User: What chemical problem does this site pose? The target is an RsmD family RNA methyltransferase from Lentisphaerota, possibly a single domain, and the binder is a 63-residue minibinder.

Target sequence: MHIISGIARRIRLTVPKGMAVRPTSVRARKALFDSLGNFSNAEIADLFAGSGALGLEAASRGAARVLLVEQSSAHCRAINENIARITKAGVITDIKVVCQNVLSGSYFHLLPRPDAIFVDPPYPVSIKCFETLTSSVKFKKWAADALLIWEIPDSPGATGHFMNVPGLKTDLRKFGGTSFMIGSFDNTTTKV

Starting binder: MTEKEKKKLISEKADEILKILQKKMKKNGGKLSPADKAIILLAREIARLVNGKNAFRKRAKNI

Here is the predicted structure of the unmutated complex.
């Protein structure tokens, strides 16, 4: 696992013990980030951050602020080690790590108006997390102006759960066998 | 100088300040003074005020 592009490119990231690294996820991560364009001055949230690979890639590409949210204290310690590595490489992004339940929303005040929100829950709970967050008034208010980027789990029929959701405009992107929902909440008066 | 040209110049100066502090961060082994950190925050806020919607906000509107 390493930073792909930007100021900290090729810096290796510590992966938390027991956390699997998928070779195709590295290729898919590159294609996703390249497709998203310019990260300069962006405010980014990385939910279910794991090793911090997504949020720290955004930081390396010039994000202004990154908030990483991860429930595991062991994962948060790994993220903090990875932050130290990329800051030694010259990354000046304001990076915060919160070791809390992602579904609580207790962290929204630390990044009140994100430009983009990356969400990568463990595959077995991803659909349930999606239903919970997209039904939450608090989350929808927090994410109202953001681009929502959700990795779709590799299971039969999973894509349908992320598409055609009332109140959420969605686009499907596929990179190297990994699918992402790219979404934005609809600010109209249309009920969900 | 138009308002658009003034905003572009201000944004470019903010980016120049950020590049200087990136190089300083790397030279100093990942450390910056509180004053340098404050300068980063100010430069980024100035850039945000003058640039309007970033690429993510524009993309979110156009899905």
């Amino acid at each position: 696992m390493h930073i792909i592009s930007g100021i900290a490119r090729r810096i290796r990231l510590t992966v938390p013990k027991g956390m699997a690294v998928r070779p195709t996820s590295v290729r898919a991560r590159k294609a996703l980030f390249d497709s998203l364009g310019n990260f300069s001055n962006a405010e980014i949230a990385d939910l279910f951050a794991g090793s911090g690979a997504l949020g720290l890639e955004a930081a390396s590409r010039g994000a202004a602020r990154v908030l990483l949210v991860e429930q595991s204290s062991a994962h948060c310690r790994a993220i903090n080690e990875n932050i130290a590595r990329i800051t030694k490489a010259g990354v000046i992004t304001d990076i915060k790590v919160v070791c809390q339940n992602v579904l609580s929303g207790s962290y929204f005040h630390l990044l009140p108006r994100p430009d983009a929100i990356f969400v990568d829950p463990p595959y077995p709970v991803s659909i349930k997390c999606f239903e919970t967050l997209t039904s939450s008034v608090k989350f929808k208010k927090w994410a109202a102006d953001a681009l929502l980027i959700w990795e779709i789990p590799d299971s039969p029929g999973a894509t349908g759960h992320f598409m055609n959701v009332p109140g959420l405009k969605t686009d499907l992107r596929k990179f190297g066998g990994t699918s992402f929902m790219i979404g934005s909440f609809d600010n109209t008066t249309t009920k969900v | 100088m138009t308002e658009k040209e003034k905003k572009k110049l201000i944004s470019e100066k903010a980016d120049e300040i950020l590049k200087i502090l990136q190089k300083k961060m790397k030279k100093n082994g990942g450390k910056l003074s509180p004053a340098d950190k404050a300068i980063i925050l100010l430069a980024r806020e100035i850039a945000r005020l003058v640039n309007g919607k970033n690429a993510f906000r524009k993309r979110a509107k156009n899905i």

Reply: The site mixes nonpolar side chains with acids, bases and exposed backbone, so a binder must cover greasy surface while satisfying nearby polar groups. The binder's first two helices lie near target I92, and its third meets target F39, D115 and L147. All structures and outcomes here come from computational predictions of the interface, not from measurement.

User: What does F56Y+I63V do to the starting baseline?

Reply: It is strongly disfavored by the calculation. In helix 3, F56 touches a largely nonpolar target patch including L36, F39, A42, I44, A116 and L147. Tyrosine keeps only part of it, perhaps because its hydroxyl is hard to bury. At the binder's tail, the shorter V63 loses the target strands around K169 and I182. Either could be responsible.

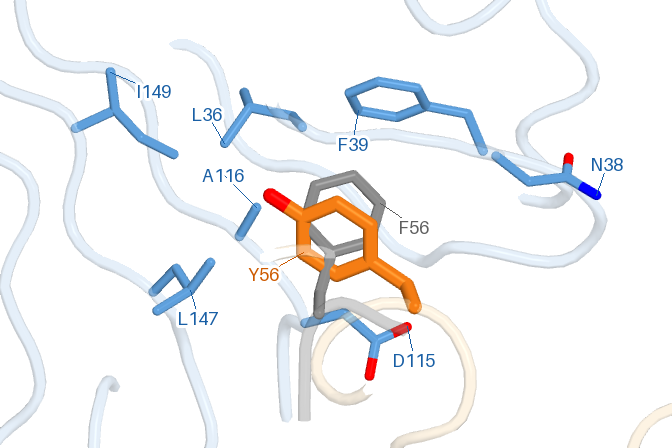
F56Y near target F39, D115 and L147, with the old side chain gray, the new one orange and target residues blue. Only one of the repeated predictions is pictured each time, with dashes for its possible hydrogen bonds; some don't hold up in repeat predictions, and the text doesn't count them.

User: And D15P+I40E?

Reply: This is predicted to bind worse. Position 15 hardly meets the target, but proline may strain helix 1. In helix 2, E40 still touches target I92, putting a charge against a hydrocarbon side chain.

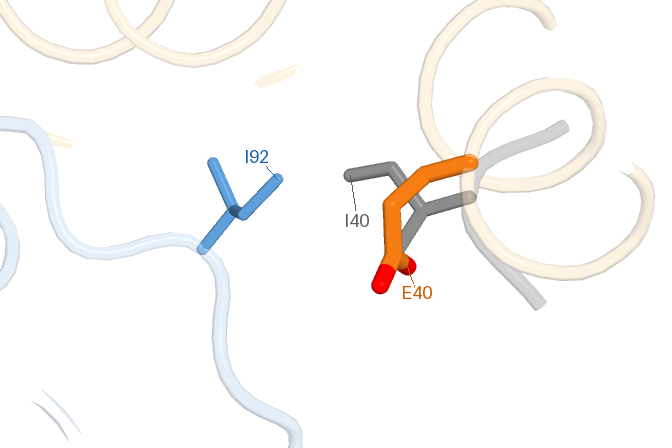
I40E beside target I92.

User: What about R59Q+I63L?

Reply: The pair outperforms in silico and becomes the baseline. Binder R59 sits close to target R173, another positive charge. Neutral glutamine hydrogen-bonds to that arginine and to the target's L36 backbone, plausibly turning repulsion into attraction. L63 keeps target K169, G183 and S184, though it covers less than isoleucine. Their contributions cannot be separated.

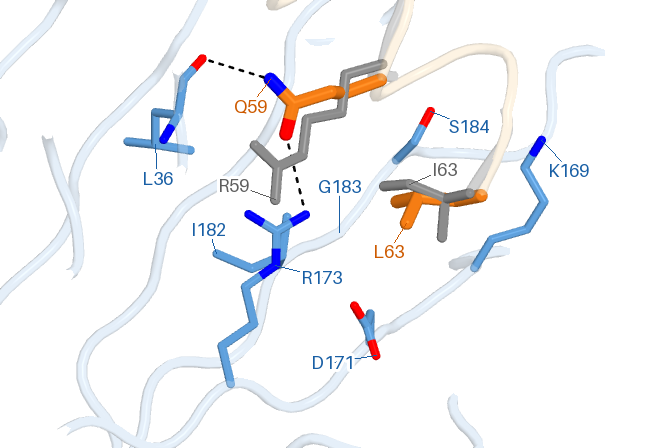
R59Q+I63L near target L36, K169, R173 and S184.

User: How does L18S+R57Y fare?

Reply: It is expected to be a much weaker binder, with no reliable placement on the target. In the baseline, L18 in helix 1 rests against target I92, while R57 forms salt bridges with target D115 and D145 and hydrogen-bonds to the R113 and P114 backbone. Serine offers little nonpolar surface and tyrosine no positive charge, but the new contacts are uncertain.

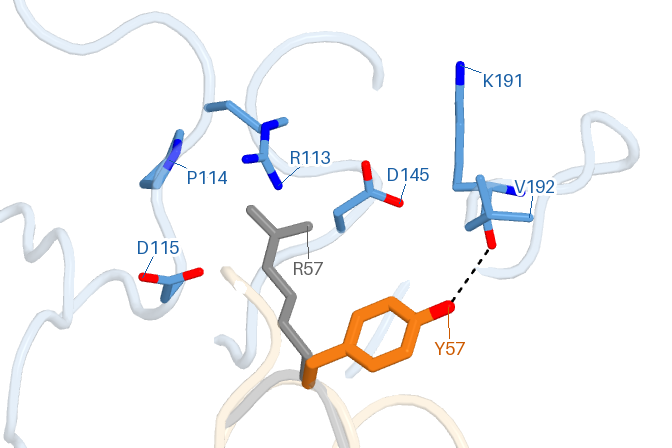
R57Y with target R113, P114, D115 and D145.

User: What happens with R57N+A60D?

Reply: The calculation disfavors it heavily, and neither new residue holds a lasting contact. Asparagine is probably too short, besides being uncharged, to replace arginine's network. A60 lies against target L147 and bonds through its backbone to S184, a snug setting that likely suits aspartate poorly.

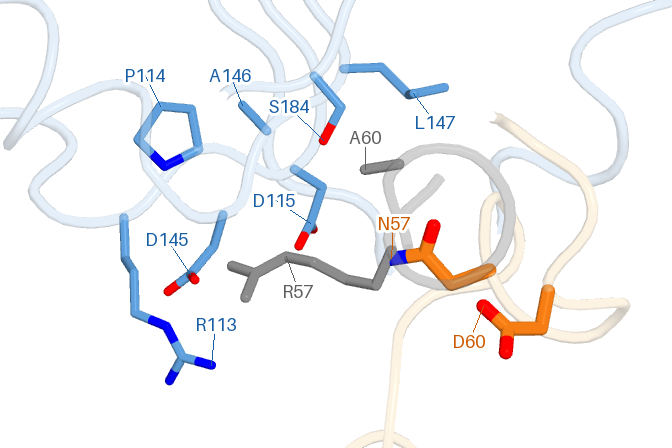
R57N+A60D near target D115, D145, L147 and S184.

User: And D15Y+R57L+L63I?

Reply: Together they underperform in silico. Y15 gains target S40, and I63 shifts to target D171 and I182. L57 touches target D115 and L147 but cannot form arginine's salt bridges, and binder F56 loses part of its patch. The added contacts apparently do not compensate.

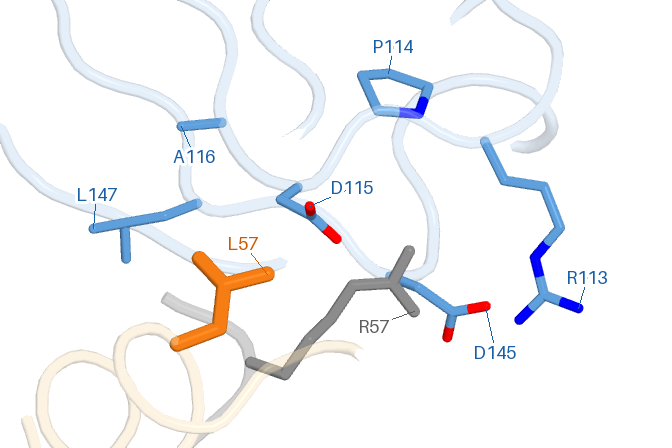
R57L near target D115, D145 and L147.

User: What does M25L+Q59G give?

Reply: Binding is predicted to be far worse. L25 in helix 1 retains methionine's contacts with target T87, G90 and I92, so suspicion falls on glycine. It gives up glutamine's hydrogen bonds and contact with target L147, and may loosen helix 3, where neighboring bonds to the target also vanish.

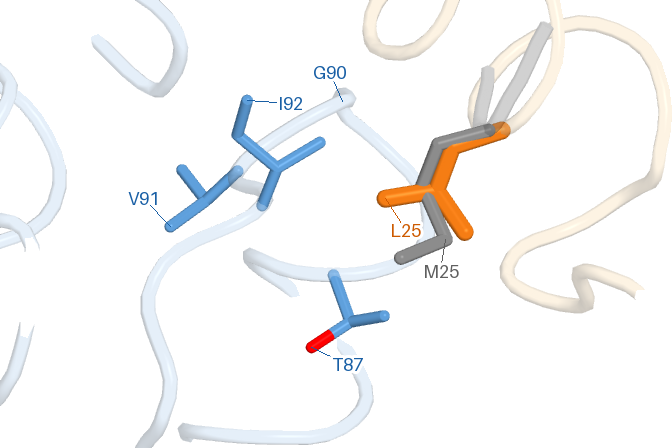
M25L beside target T87, G90 and I92.

User: What about L18V+R48M+L63Y?

Reply: This is sharply disfavored by the calculation, and the binder's position is too uncertain to read contacts from. Methionine cannot reproduce the salt bridge from R48 in helix 2 to target D115. Valine shortens the side chain facing target I92, and tyrosine adds bulk at the tail. Any could matter.

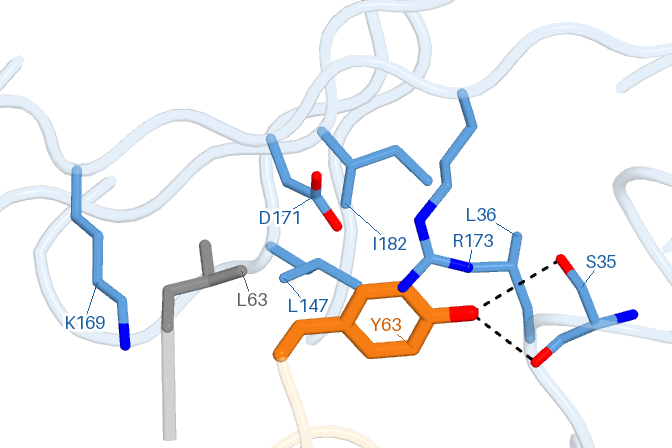
L63Y near target K169, D171 and I182.

User: How about K26L+F56I?

Reply: A much weaker binder is expected. L26 keeps target A89 and adds G90, while I56 retains most of phenylalanine's patch, losing target A42 and I44. These modest contact changes do not explain so large a drop.

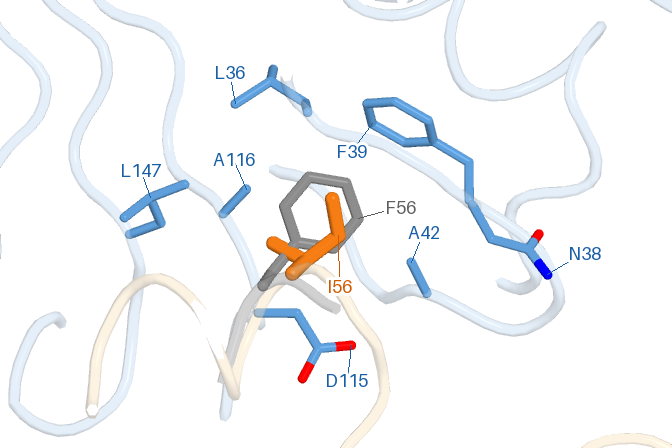
F56I among target L36, F39, A116 and L147.

User: And F56H+A60G?

Reply: It underperforms badly in silico, and the binder shifts on the target. H56 touches only target D115, suggesting that a polar ring suits the greasy patch poorly. G60 loses alanine's hold on target L147 and S184 and may make the helix floppier.

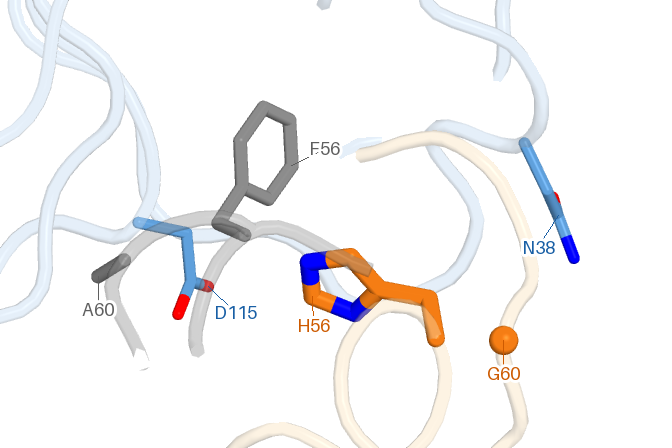
F56H+A60G near target N38 and D115, with the old binder laid onto the new pose.

User: What does G29D+R48G do?

Reply: The predicted binding is worse. Loop residue D29 gains contact with target K88. Glycine at 48, however, forfeits arginine's salt bridge to target D115, its hydrogen bond to the N41 backbone and its contact with E43, which probably outweighs that gain.

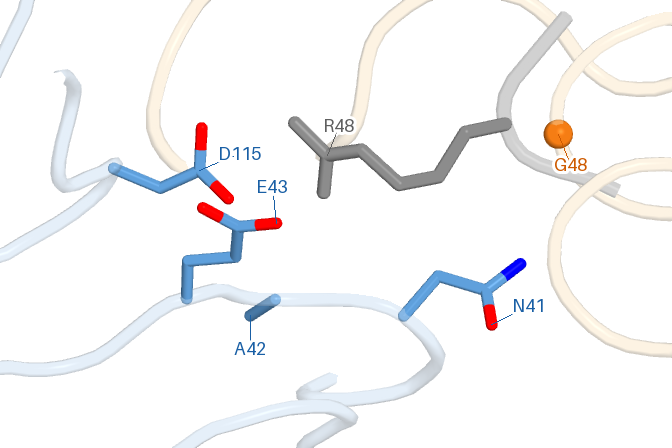
R48G near target N41, E43 and D115.

User: What about M25N+F56H+L63A?

Reply: The calculation strongly disfavors this step. N25 hydrogen-bonds to the target backbone at T87 and V91, and H56 does so at D115. Yet histidine abandons target L36, F39 and L147, and A63 loses the tail's contacts. New hydrogen bonds seem a poor trade for that nonpolar coverage.

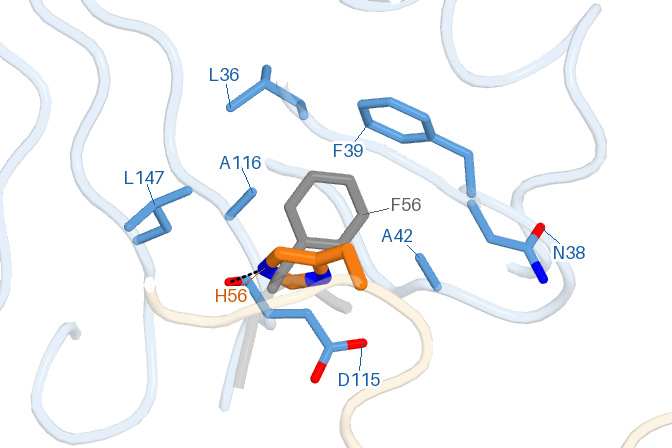
F56H near target F39, D115, A116 and L147.

User: And Q22H+F56V?

Reply: Predicted binding is about unchanged, so the baseline stays. H22 in helix 1 keeps target I7 and I92 and hydrogen-bonds to the G90 backbone. V56 covers less than phenylalanine but retains target F39, A116 and L147, suggesting that a ring is not essential here.

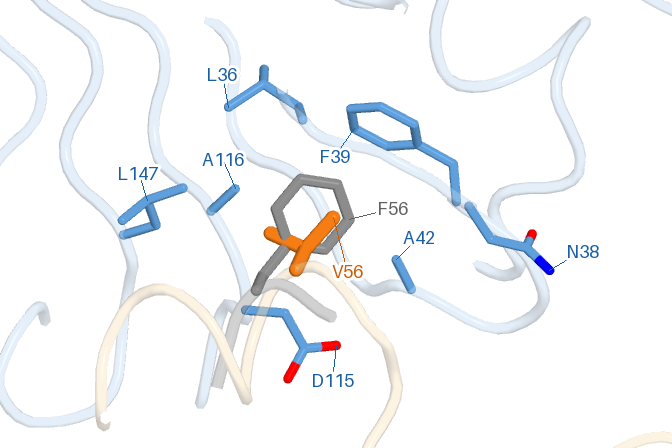
F56V beside target F39, A116 and L147.

User: How does M25A+R44H+F56V fare?

Reply: It is expected to be a stronger binder and becomes the baseline. A25 relinquishes most of methionine's contacts, while binder L32 now reaches target I92. H44 in helix 2 preserves arginine's hydrogen bond to target N41 and contact with A64. V56 meets target L36, F39, D115 and A116, and binder A55 gains target G37 and N38. Smaller side chains may allow closer seating, but no single mutation can be credited.

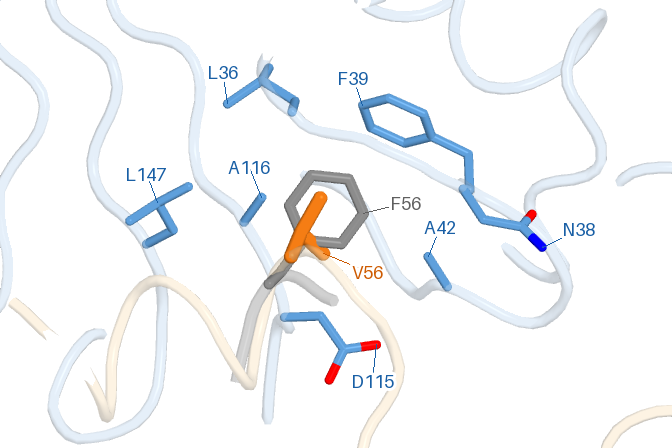
F56V among target L36, F39, D115 and A116.

User: What about Q22E+I40M+R57Y?

Reply: This underperforms by a wide margin in silico. E22 loses target G90, and M40 keeps target I92 while adding D94. Y57 only grazes target D115 and D145, losing arginine's salt bridges and backbone hydrogen bonds. That is the likeliest cause, and a new bridge from binder K61 to target D145 does not rescue it.

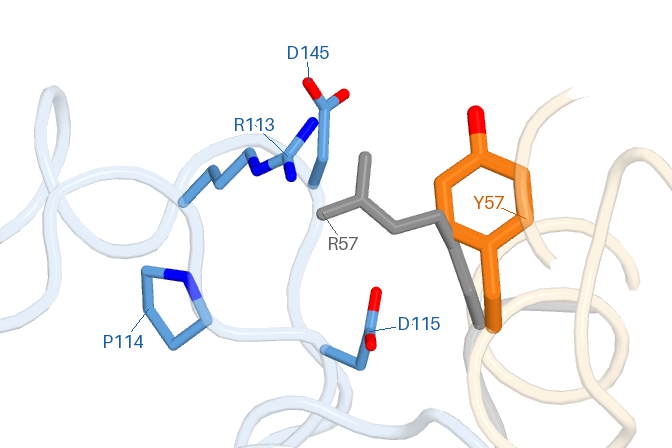
R57Y near target R113, P114, D115 and D145.

User: And N54P+K61E?

Reply: The pair is favored by the calculation and is carried forward. P54, in the loop before helix 3, keeps target A42 and D115 but loses asparagine's hydrogen bond, while binder V56 trades target L36 for L147. Neither lysine nor glutamate at 61 holds a persistent contact. The contacts do not explain the gain, though proline may stiffen the loop.

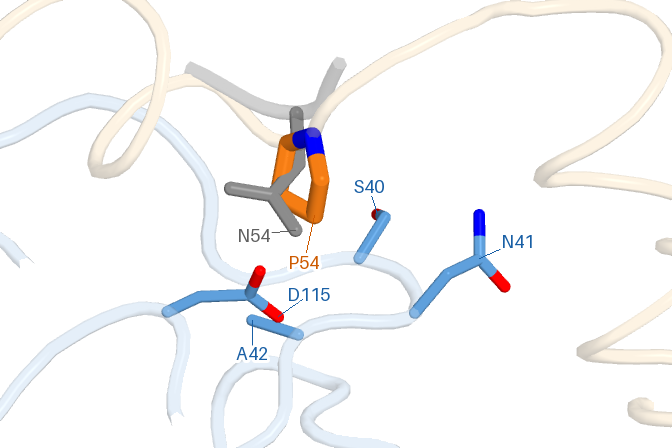
N54P beside target A42 and D115.

User: Which design is best overall?

Reply: That last baseline, carrying M25A+R44H+N54P+F56V+R59Q+K61E+I63L. It is predicted to bind far better than the start, with a confidently modelled interface.

Final binder: MTEKEKKKLISEKADEILKILQKKAKKNGGKLSPADKAIILLAHEIARLVNGKPAVRKQAENL

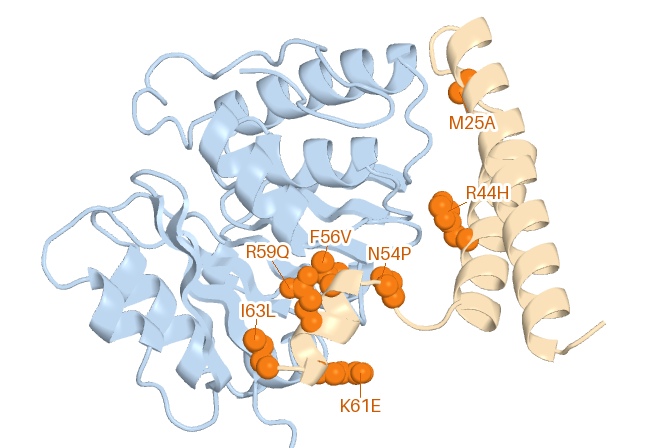
The final complex, with the target pale blue, the binder pale orange and side chains that differ from the start as orange spheres.

User: So what does this target want from a binder?

Reply: The predictions favor arginines at binder positions 48 and 57, pairing with target D115 and hydrogen-bonding to nearby backbone. Every step replacing either is disfavored, although always alongside other mutations.

At binder position 56 they favor a nonpolar side chain against target F39, A116 and L147. Valine and phenylalanine both serve, whereas designs with tyrosine or histidine fare poorly. So does the isoleucine design, so greasiness alone is no guarantee. Further along, they favor neutral, hydrogen-bonding glutamine at 59 facing target R173, alanine at 60 against target L147, and leucine at 63 on the target's strands. Around target I92, the best design keeps nonpolar L18, L32 and I40, while alanine suffices at 25 and proline fits the loop at 54.

The patterns to avoid, as far as combined mutations reveal them, are glycine at the helical contacts 48, 59 and 60, acids against nonpolar target surface, a small side chain at 63, and positive charge beside target R173.